# Tuning a nanobody against a bacterial acylphosphatase

The surface this nanobody covers on its target, a bacterial acylphosphatase, consists of two neighboring helices, the loop after the second, and the beginning of the following strand. It offers hydrophobic side chains, charged ones and exposed backbone. All structures and binding effects here come from computation, and none has been measured in a lab.

Target sequence: MADREAHVIVSGRVQGVWFRASTKEAADRVGARGWVRNLPDGRVEALIQGSEEQVRAVIDFMKVGPPGARVEDIQVVWKEPDQVYDSFSITYA

Starting nanobody: QVQLQESGGGLVQPGGSLRLSCAASGSISDNAPLGWYRQPPGKQREWVATIYSEILYMYADSVKGRFAISRDNAKNTVYLQMNDLKPEDTAVYYCNAKEIGGESWGQGTQVTVSS

Numbering is sequential along each chain and follows no antibody scheme. At the start, the binder's CDR2 lies across the helices, meeting target residues A26, R29, V30, A57 and F61, among others. Binder P33 and K98 rest on target V64, framework W47 meets target P67, and CDR3 reaches the strand around target E72. Every replacement is in the binder, and each variant is compared with the baseline, the best design so far.

## 1. S53G/L56Y

Predicted affinity falls with S53G/L56Y in CDR2. L56 sits against target A26, R29, V30 and F61. Tyrosine adds a hydrogen bond to target E25 but gives up V30, and binder M58 loses E25 and A26. Position 53 only grazes the target either way. The ring may crowd its neighbors, or glycine may loosen the loop; the pair does not separate these effects.

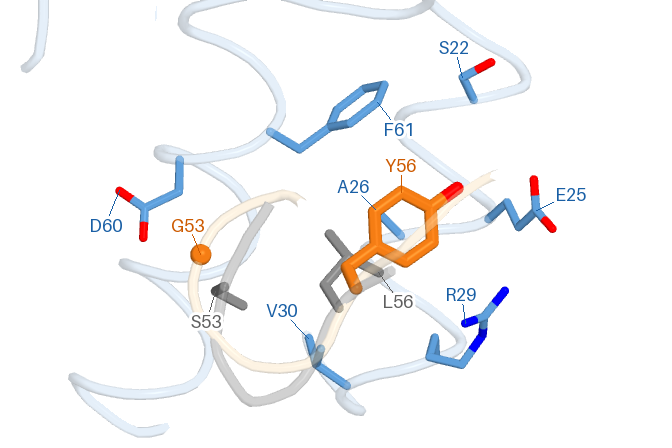
S53G/L56Y near target E25, A26, R29, V30 and F61, with old side chains gray, new ones orange and target residues blue. Here and below, any dashes link polar atoms that lie close in one sampled model; the text goes by what most predictions agree on, which may be fewer bonds.

## 2. P33D/Y57R

P33D/Y57R is expected to be a much weaker binder, and no reliable complex emerges. In the baseline, P33 in CDR1 rests on target V64, while the backbone of Y57 in CDR2 hydrogen-bonds to target R29. Aspartate would bring charge to a hydrophobic contact, and arginine could repel R29. Either might be responsible.

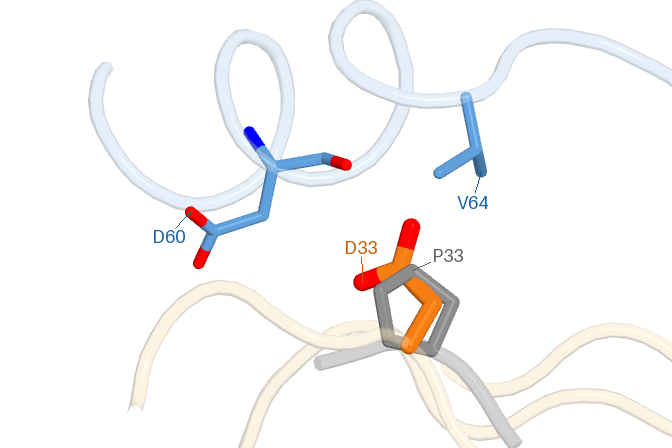
P33D with target D60 and V64.

## 3. N31D

N31D leaves predicted affinity essentially unchanged. This CDR1 asparagine has no consistent partner, and the aspartate ends up near target D60, which is also negative. Any repulsion appears mild, perhaps because the position is peripheral. The starting design remains the baseline.

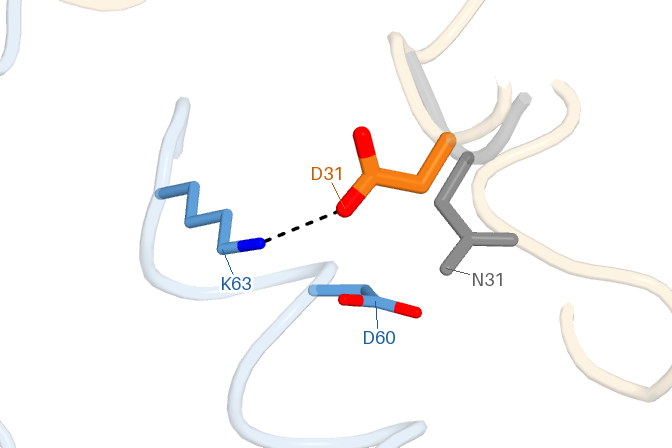
N31D with target D60 and K63.

## 4. E99G

E99G in CDR3 is computed to be neutral and is not kept. Glutamate only brushes target V64, and glycine only brushes target V71. Binder I100 picks up a contact with V71, to no evident benefit. The glutamate side chain seems to contribute little.

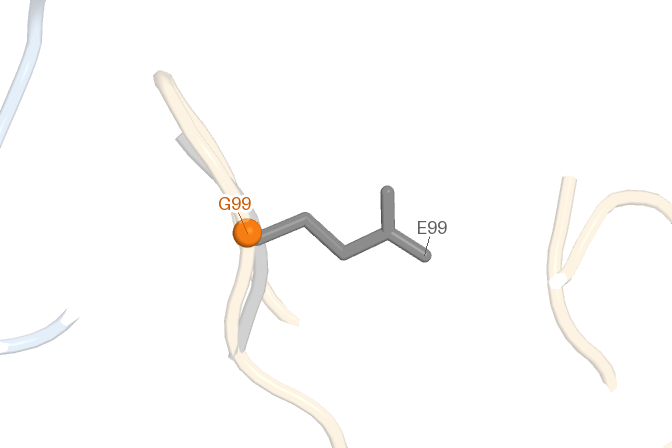
E99G, with no target residue close enough to be drawn.

## 5. Y52L/G101A

With Y52L/G101A, predicted affinity falls sharply and the binder has no dependable placement. Y52 in CDR2 lays its ring against target F61 and V64 and hydrogen-bonds to the backbone of G65; leucine has neither ring nor hydroxyl. G101 in CDR3 pairs backbone to backbone with target V71, an arrangement that even a methyl group might disturb.

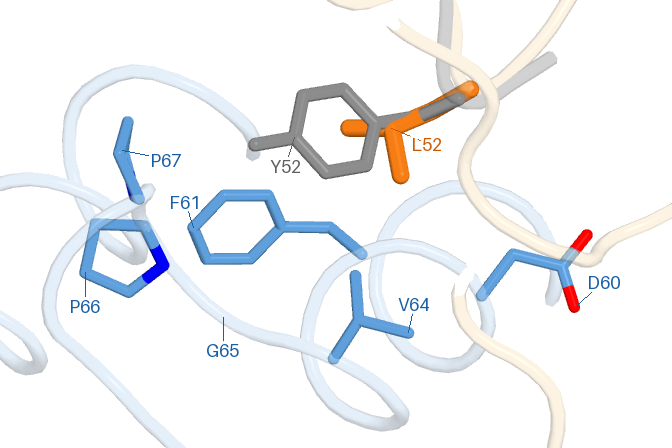
Y52L laid onto the earlier design's pose, with target F61, V64 and G65.

## 6. L56Y/Y57W

L56Y/Y57W is expected to bind about as well as the baseline, which stays. Tyrosine keeps target A26, R29 and F61 but loses V30. Tryptophan only skims R29, without the earlier backbone hydrogen bond, and binder M58 loses E25, A26 and F61. These losses do not explain the neutral result, but evidently position 56 can hold a tyrosine in some settings.

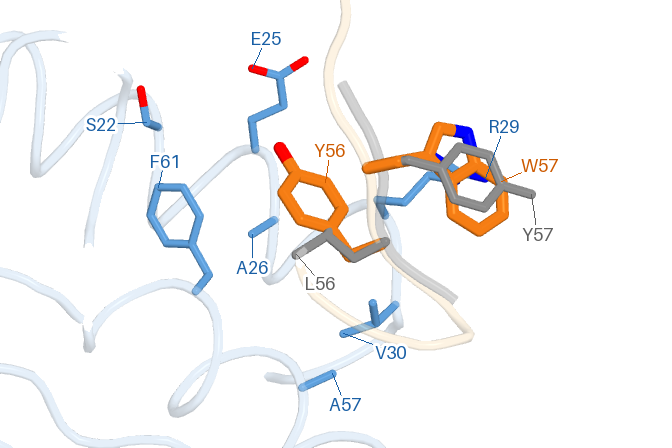
L56Y/Y57W with target A26, R29, V30 and F61.

## 7. L56I/Y57N

Predicted affinity holds level for L56I/Y57N, so neither replacement is carried forward. Isoleucine keeps target A26 and V30, trading R29 and F61 for A57. Asparagine retains the backbone hydrogen bond to R29 and bonds to it through the side chain too. Elsewhere, binder K98 gains a bond to the target P66 backbone, while binder I55 and I100 shed some packing. The gains and losses plausibly cancel.

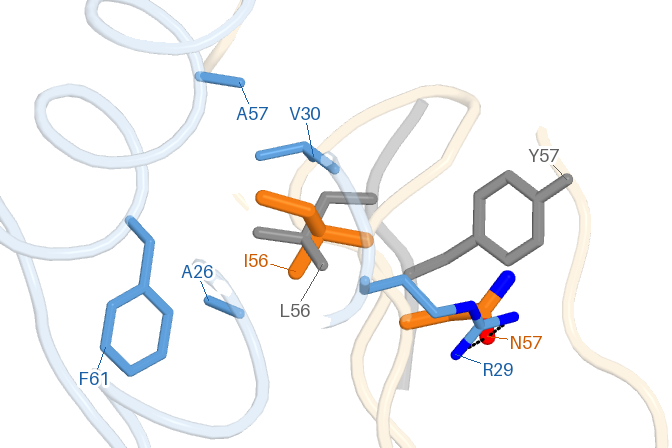
L56I/Y57N with target A26, R29, V30, A57 and F61.

## 8. N31L/I55T

N31L/I55T is computed to be unfavorable. Position 31 has no lasting partner before or after. I55 in CDR2, however, nestles between the helices against target V30, E53 and A57, whereas the smaller, more polar threonine just grazes R29 and V30. Binder I100 also loses target K63. Poorer hydrophobic filling at 55 is the likelier cause, though it is not isolated.

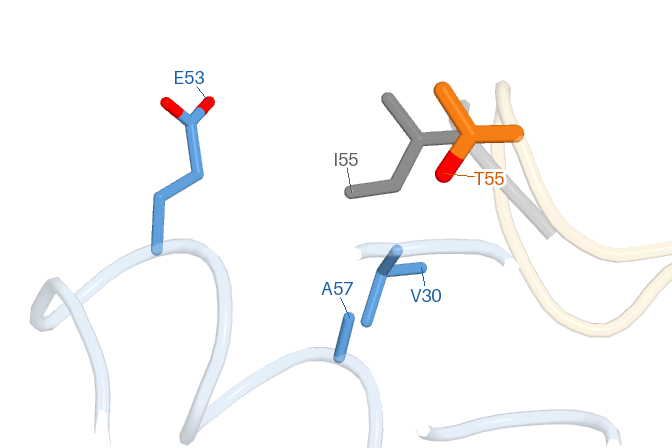
I55T with target V30, E53 and A57.

## 9. Y57P

Y57P is expected to be a stronger binder and becomes the baseline. The hydrogen bond to target R29 survives, as it can because proline still has a backbone carbonyl. Binder K64, in the framework, gains a salt bridge with target E25, although binder M58 loses A26 and binder I100 loses K63 and I74. Proline may hold the end of CDR2 in a useful shape, and the tyrosine ring appears dispensable.

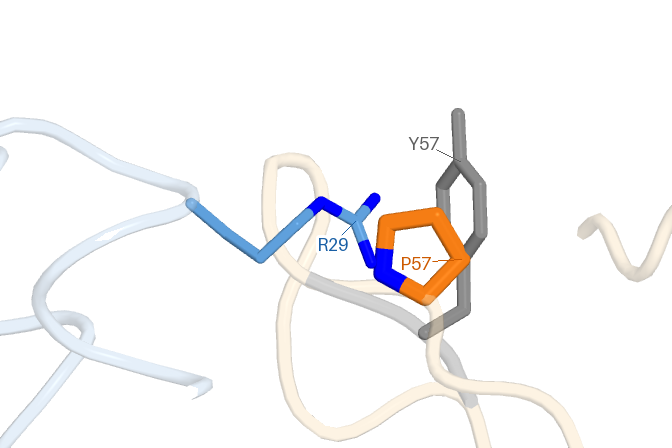
Y57P with target R29.

## 10. L56I/G101M

L56I/G101M is computed to be strongly unfavorable, with no trustworthy binding arrangement. In this baseline, L56 contacts target A26 and V30, and the G101 backbone bonds to target R70 and V71. Isoleucine was tolerated in variant 7, albeit with a different neighbor. Suspicion therefore falls on methionine, which may not fit where the backbones come so close.

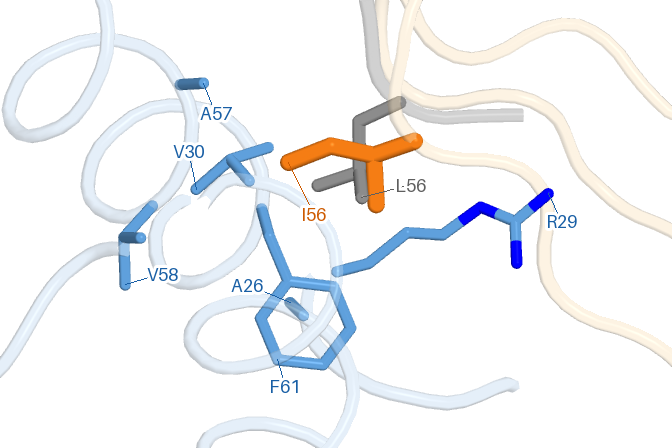
L56I with target A26, R29, V30, A57 and F61.

## 11. I100A

Predicted affinity falls steeply on making I100A. Isoleucine lies against target E72 on the strand, while alanine keeps no regular contact. The backbone pairing of binder G101 with target V71 disappears too, and new contacts from binder L56 and P57 to target R29 do not compensate. This single replacement suggests that the bulk of I100 holds CDR3 in position on the strand.

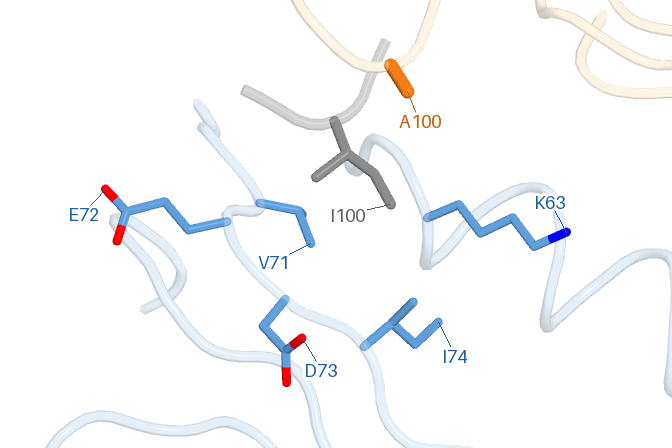
I100A with target K63, V71, E72 and I74.

## 12. Y52S/G101F

Y52S/G101F is expected to be a far weaker binder, and its position on the target is unresolved. Serine has a hydroxyl but is probably too short to reach the target G65 backbone or cover F61 and V64 as tyrosine does. Phenylalanine adds a large ring where glycine approaches target R70 and V71. As in variant 5, the blame cannot be divided.

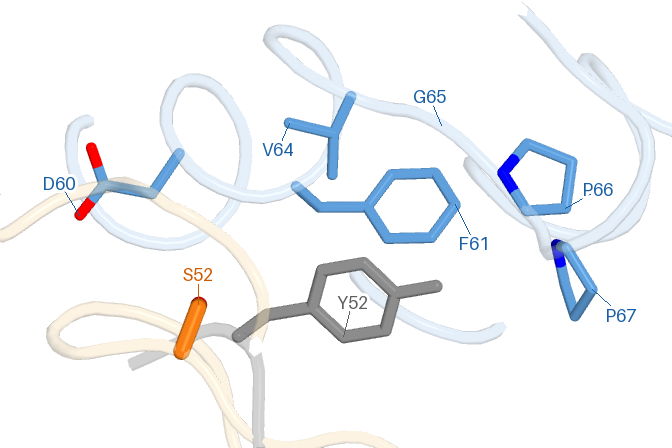
Y52S laid onto the earlier design's pose, with target F61, V64 and G65.

## 13. K98R/E99R

Predicted affinity rises with K98R/E99R in CDR3, and both join Y57P in the baseline. K98 rests on target V64 and hydrogen-bonds to the backbone of P66 and P67. Arginine keeps the V64 contact and bonds to the backbone of V64, G65, P66 and A69. Its broad guanidinium group suits the carbonyls exposed where a helix turns into a loop.

R99, like the glutamate, only brushes V64, and binder I100 regains target K63. The contacts point toward R98, but the charge reversal at 99 could also contribute.

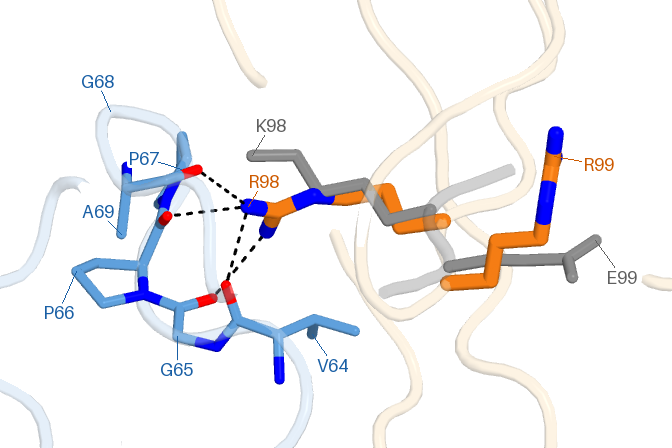
K98R/E99R with target V64, G65, P66, P67 and A69.

## 14. P33Y/Y52F

P33Y/Y52F is computed to be highly unfavorable and yields no credible complex. Phenylalanine preserves the ring at 52 but cannot make the hydrogen bond to target G65. Tyrosine at 33 adds bulk where compact proline meets target V64. Crowding, the missing hydroxyl or both could account for the result.

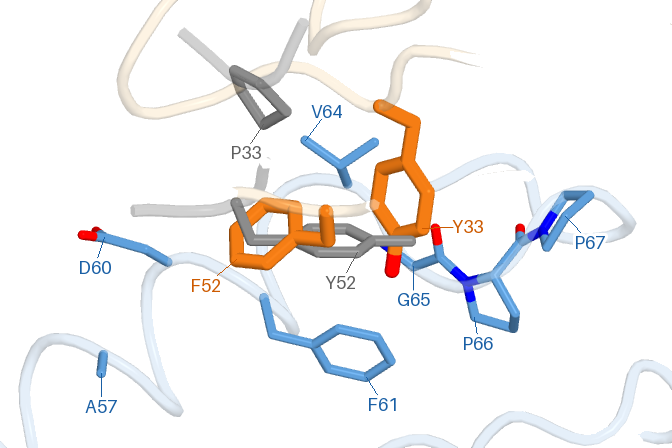
P33Y/Y52F with target F61, V64 and G65.

## 15. S53G/I100V

For S53G/I100V, predicted affinity falls a long way. Valine retains the isoleucine's contacts with target K63 and E72. Glycine loses the serine's faint contacts with target A57 and D60, and nearby binder I55 comes away from V30, E53 and A57. S53 may support the shape of CDR2, which would also fit variant 1, although the shorter side chain at 100 cannot be cleared.

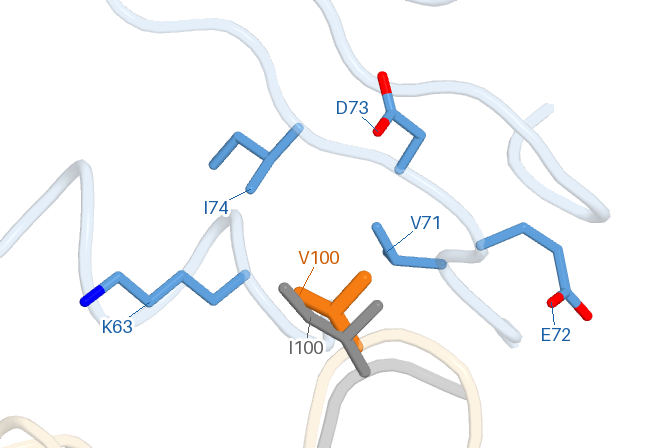
I100V with target K63, E72 and I74.

## 16. L56W

L56W is expected to be a much weaker binder. Leucine contacts target A26 and V30; tryptophan spreads over E25, A26, R29 and F61 but leaves V30. Binder I55 loses V30, E53 and A57, and a new salt bridge between binder E103 and target R70 does not offset the damage. The indole seems to win its extra contacts by displacing its neighbor.

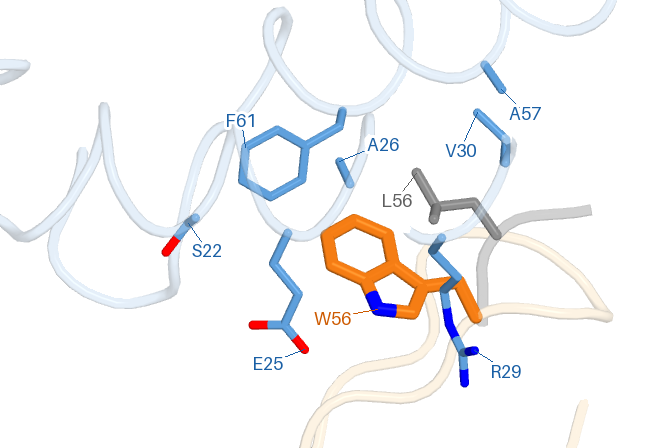
L56W with target E25, A26, R29, V30 and F61.

## 17. I55Y/R98Q

I55Y/R98Q brings a large fall in predicted affinity, and no convincing docked structure is found. Tyrosine may be too large for the isoleucine's place among target V30, E53 and A57. Glutamine, shorter and uncharged, is unlikely to reproduce arginine's bonds to the target backbone from V64 to A69. Either loss could be enough.

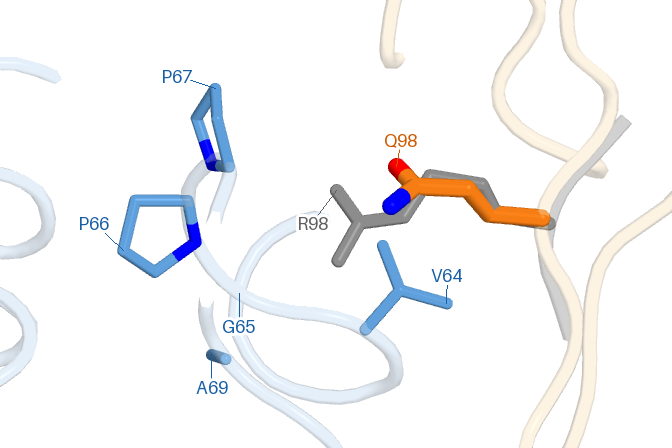
R98Q with target V64, G65, P66 and A69.

## 18. Y52T/L56Y

Y52T/L56Y is computed to be very unfavorable, leaving the binding geometry uncertain. Threonine lacks the reach and flat surface that Y52 presents to target F61, V64 and G65. Tyrosine at 56 enlarges the residue facing target A26 and V30. Since L56Y still allowed a defined complex in variants 1 and 6, Y52T is the stronger suspect.

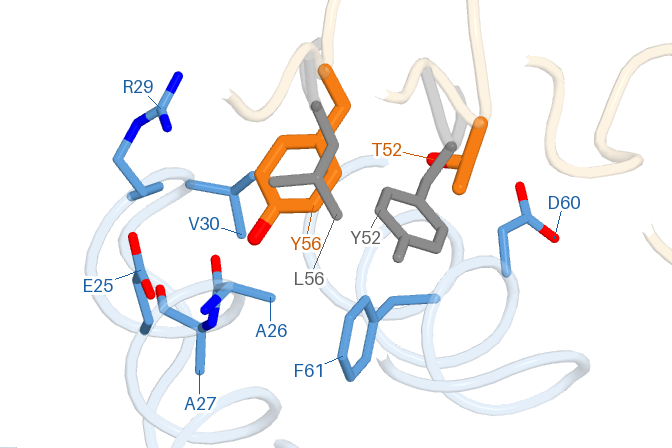
Y52T/L56Y laid onto the earlier design's pose, with target A26, R29, V30 and F61.

## 19. N31D/P33A

N31D/P33A in CDR1 is expected to be a stronger binder, and both replacements are kept. Alanine preserves the proline's contact with target V64. Aspartate forms a salt bridge with target K63, where asparagine had no regular partner.

In variant 3, N31D alone was neutral and sat near target D60. Removing proline may let the loop turn toward K63, but the baseline has also changed since then, so neither replacement earns sole credit.

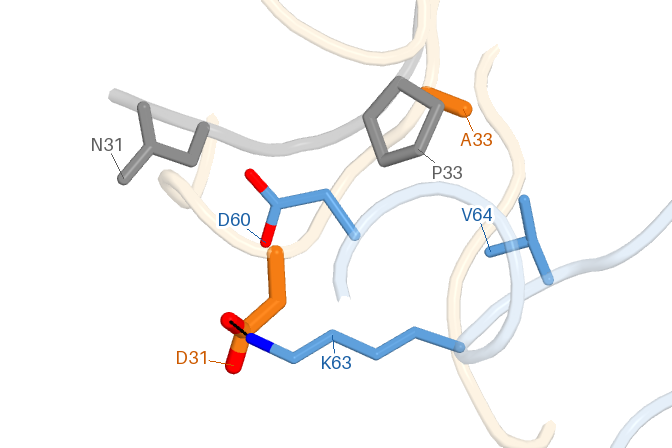
N31D/P33A with target D60, K63 and V64.

## The resulting design

The best design carries N31D/P33A/Y57P/K98R/E99R. Its predicted affinity is far above that of the start, and its interface is modelled with confidence.

Final nanobody: QVQLQESGGGLVQPGGSLRLSCAASGSISDDAALGWYRQPPGKQREWVATIYSEILPMYADSVKGRFAISRDNAKNTVYLQMNDLKPEDTAVYYCNARRIGGESWGQGTQVTVSS

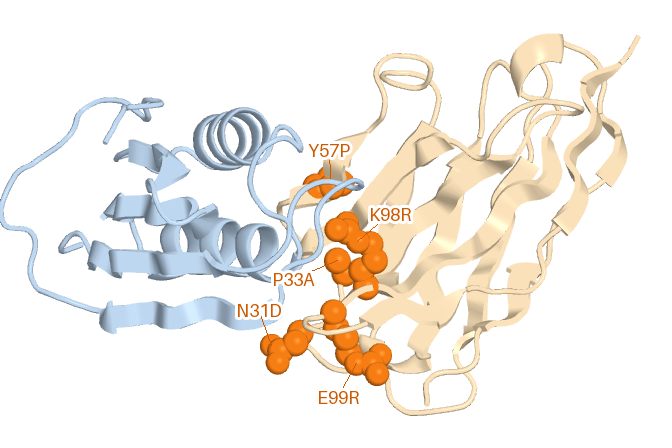
The whole final complex, with the target pale blue, the binder pale orange and side chains that differ from the start as orange spheres.

## What this target wants

On the helices, the predictions favor hydrophobic side chains of the right size: binder I55 against target V30 and A57, and L56 against A26 and V30. Binder M58 covers target F61, and W47 covers P67, though neither was varied. Proline is favored at binder position 57, where the backbone bonds to target R29.

Where the second helix ends, they favor tyrosine at binder 52 and arginine at 98, both combining contact with target V64 and hydrogen bonds to exposed backbone. A small nonpolar residue at binder 33 also suits V64. On the strand, the preference is for isoleucine at binder 100 and glycine at 101, which pairs with target V71. At the edges, binder D31 and K64 complement target K63 and E25.

The clearest things to avoid are tryptophan at binder 56 and alanine at 100, each computed to be very costly by itself. Replacing binder Y52, S53, I55 or G101, or putting aspartate or tyrosine at 33, also goes with weaker predicted binding every time, although that evidence comes only from paired replacements.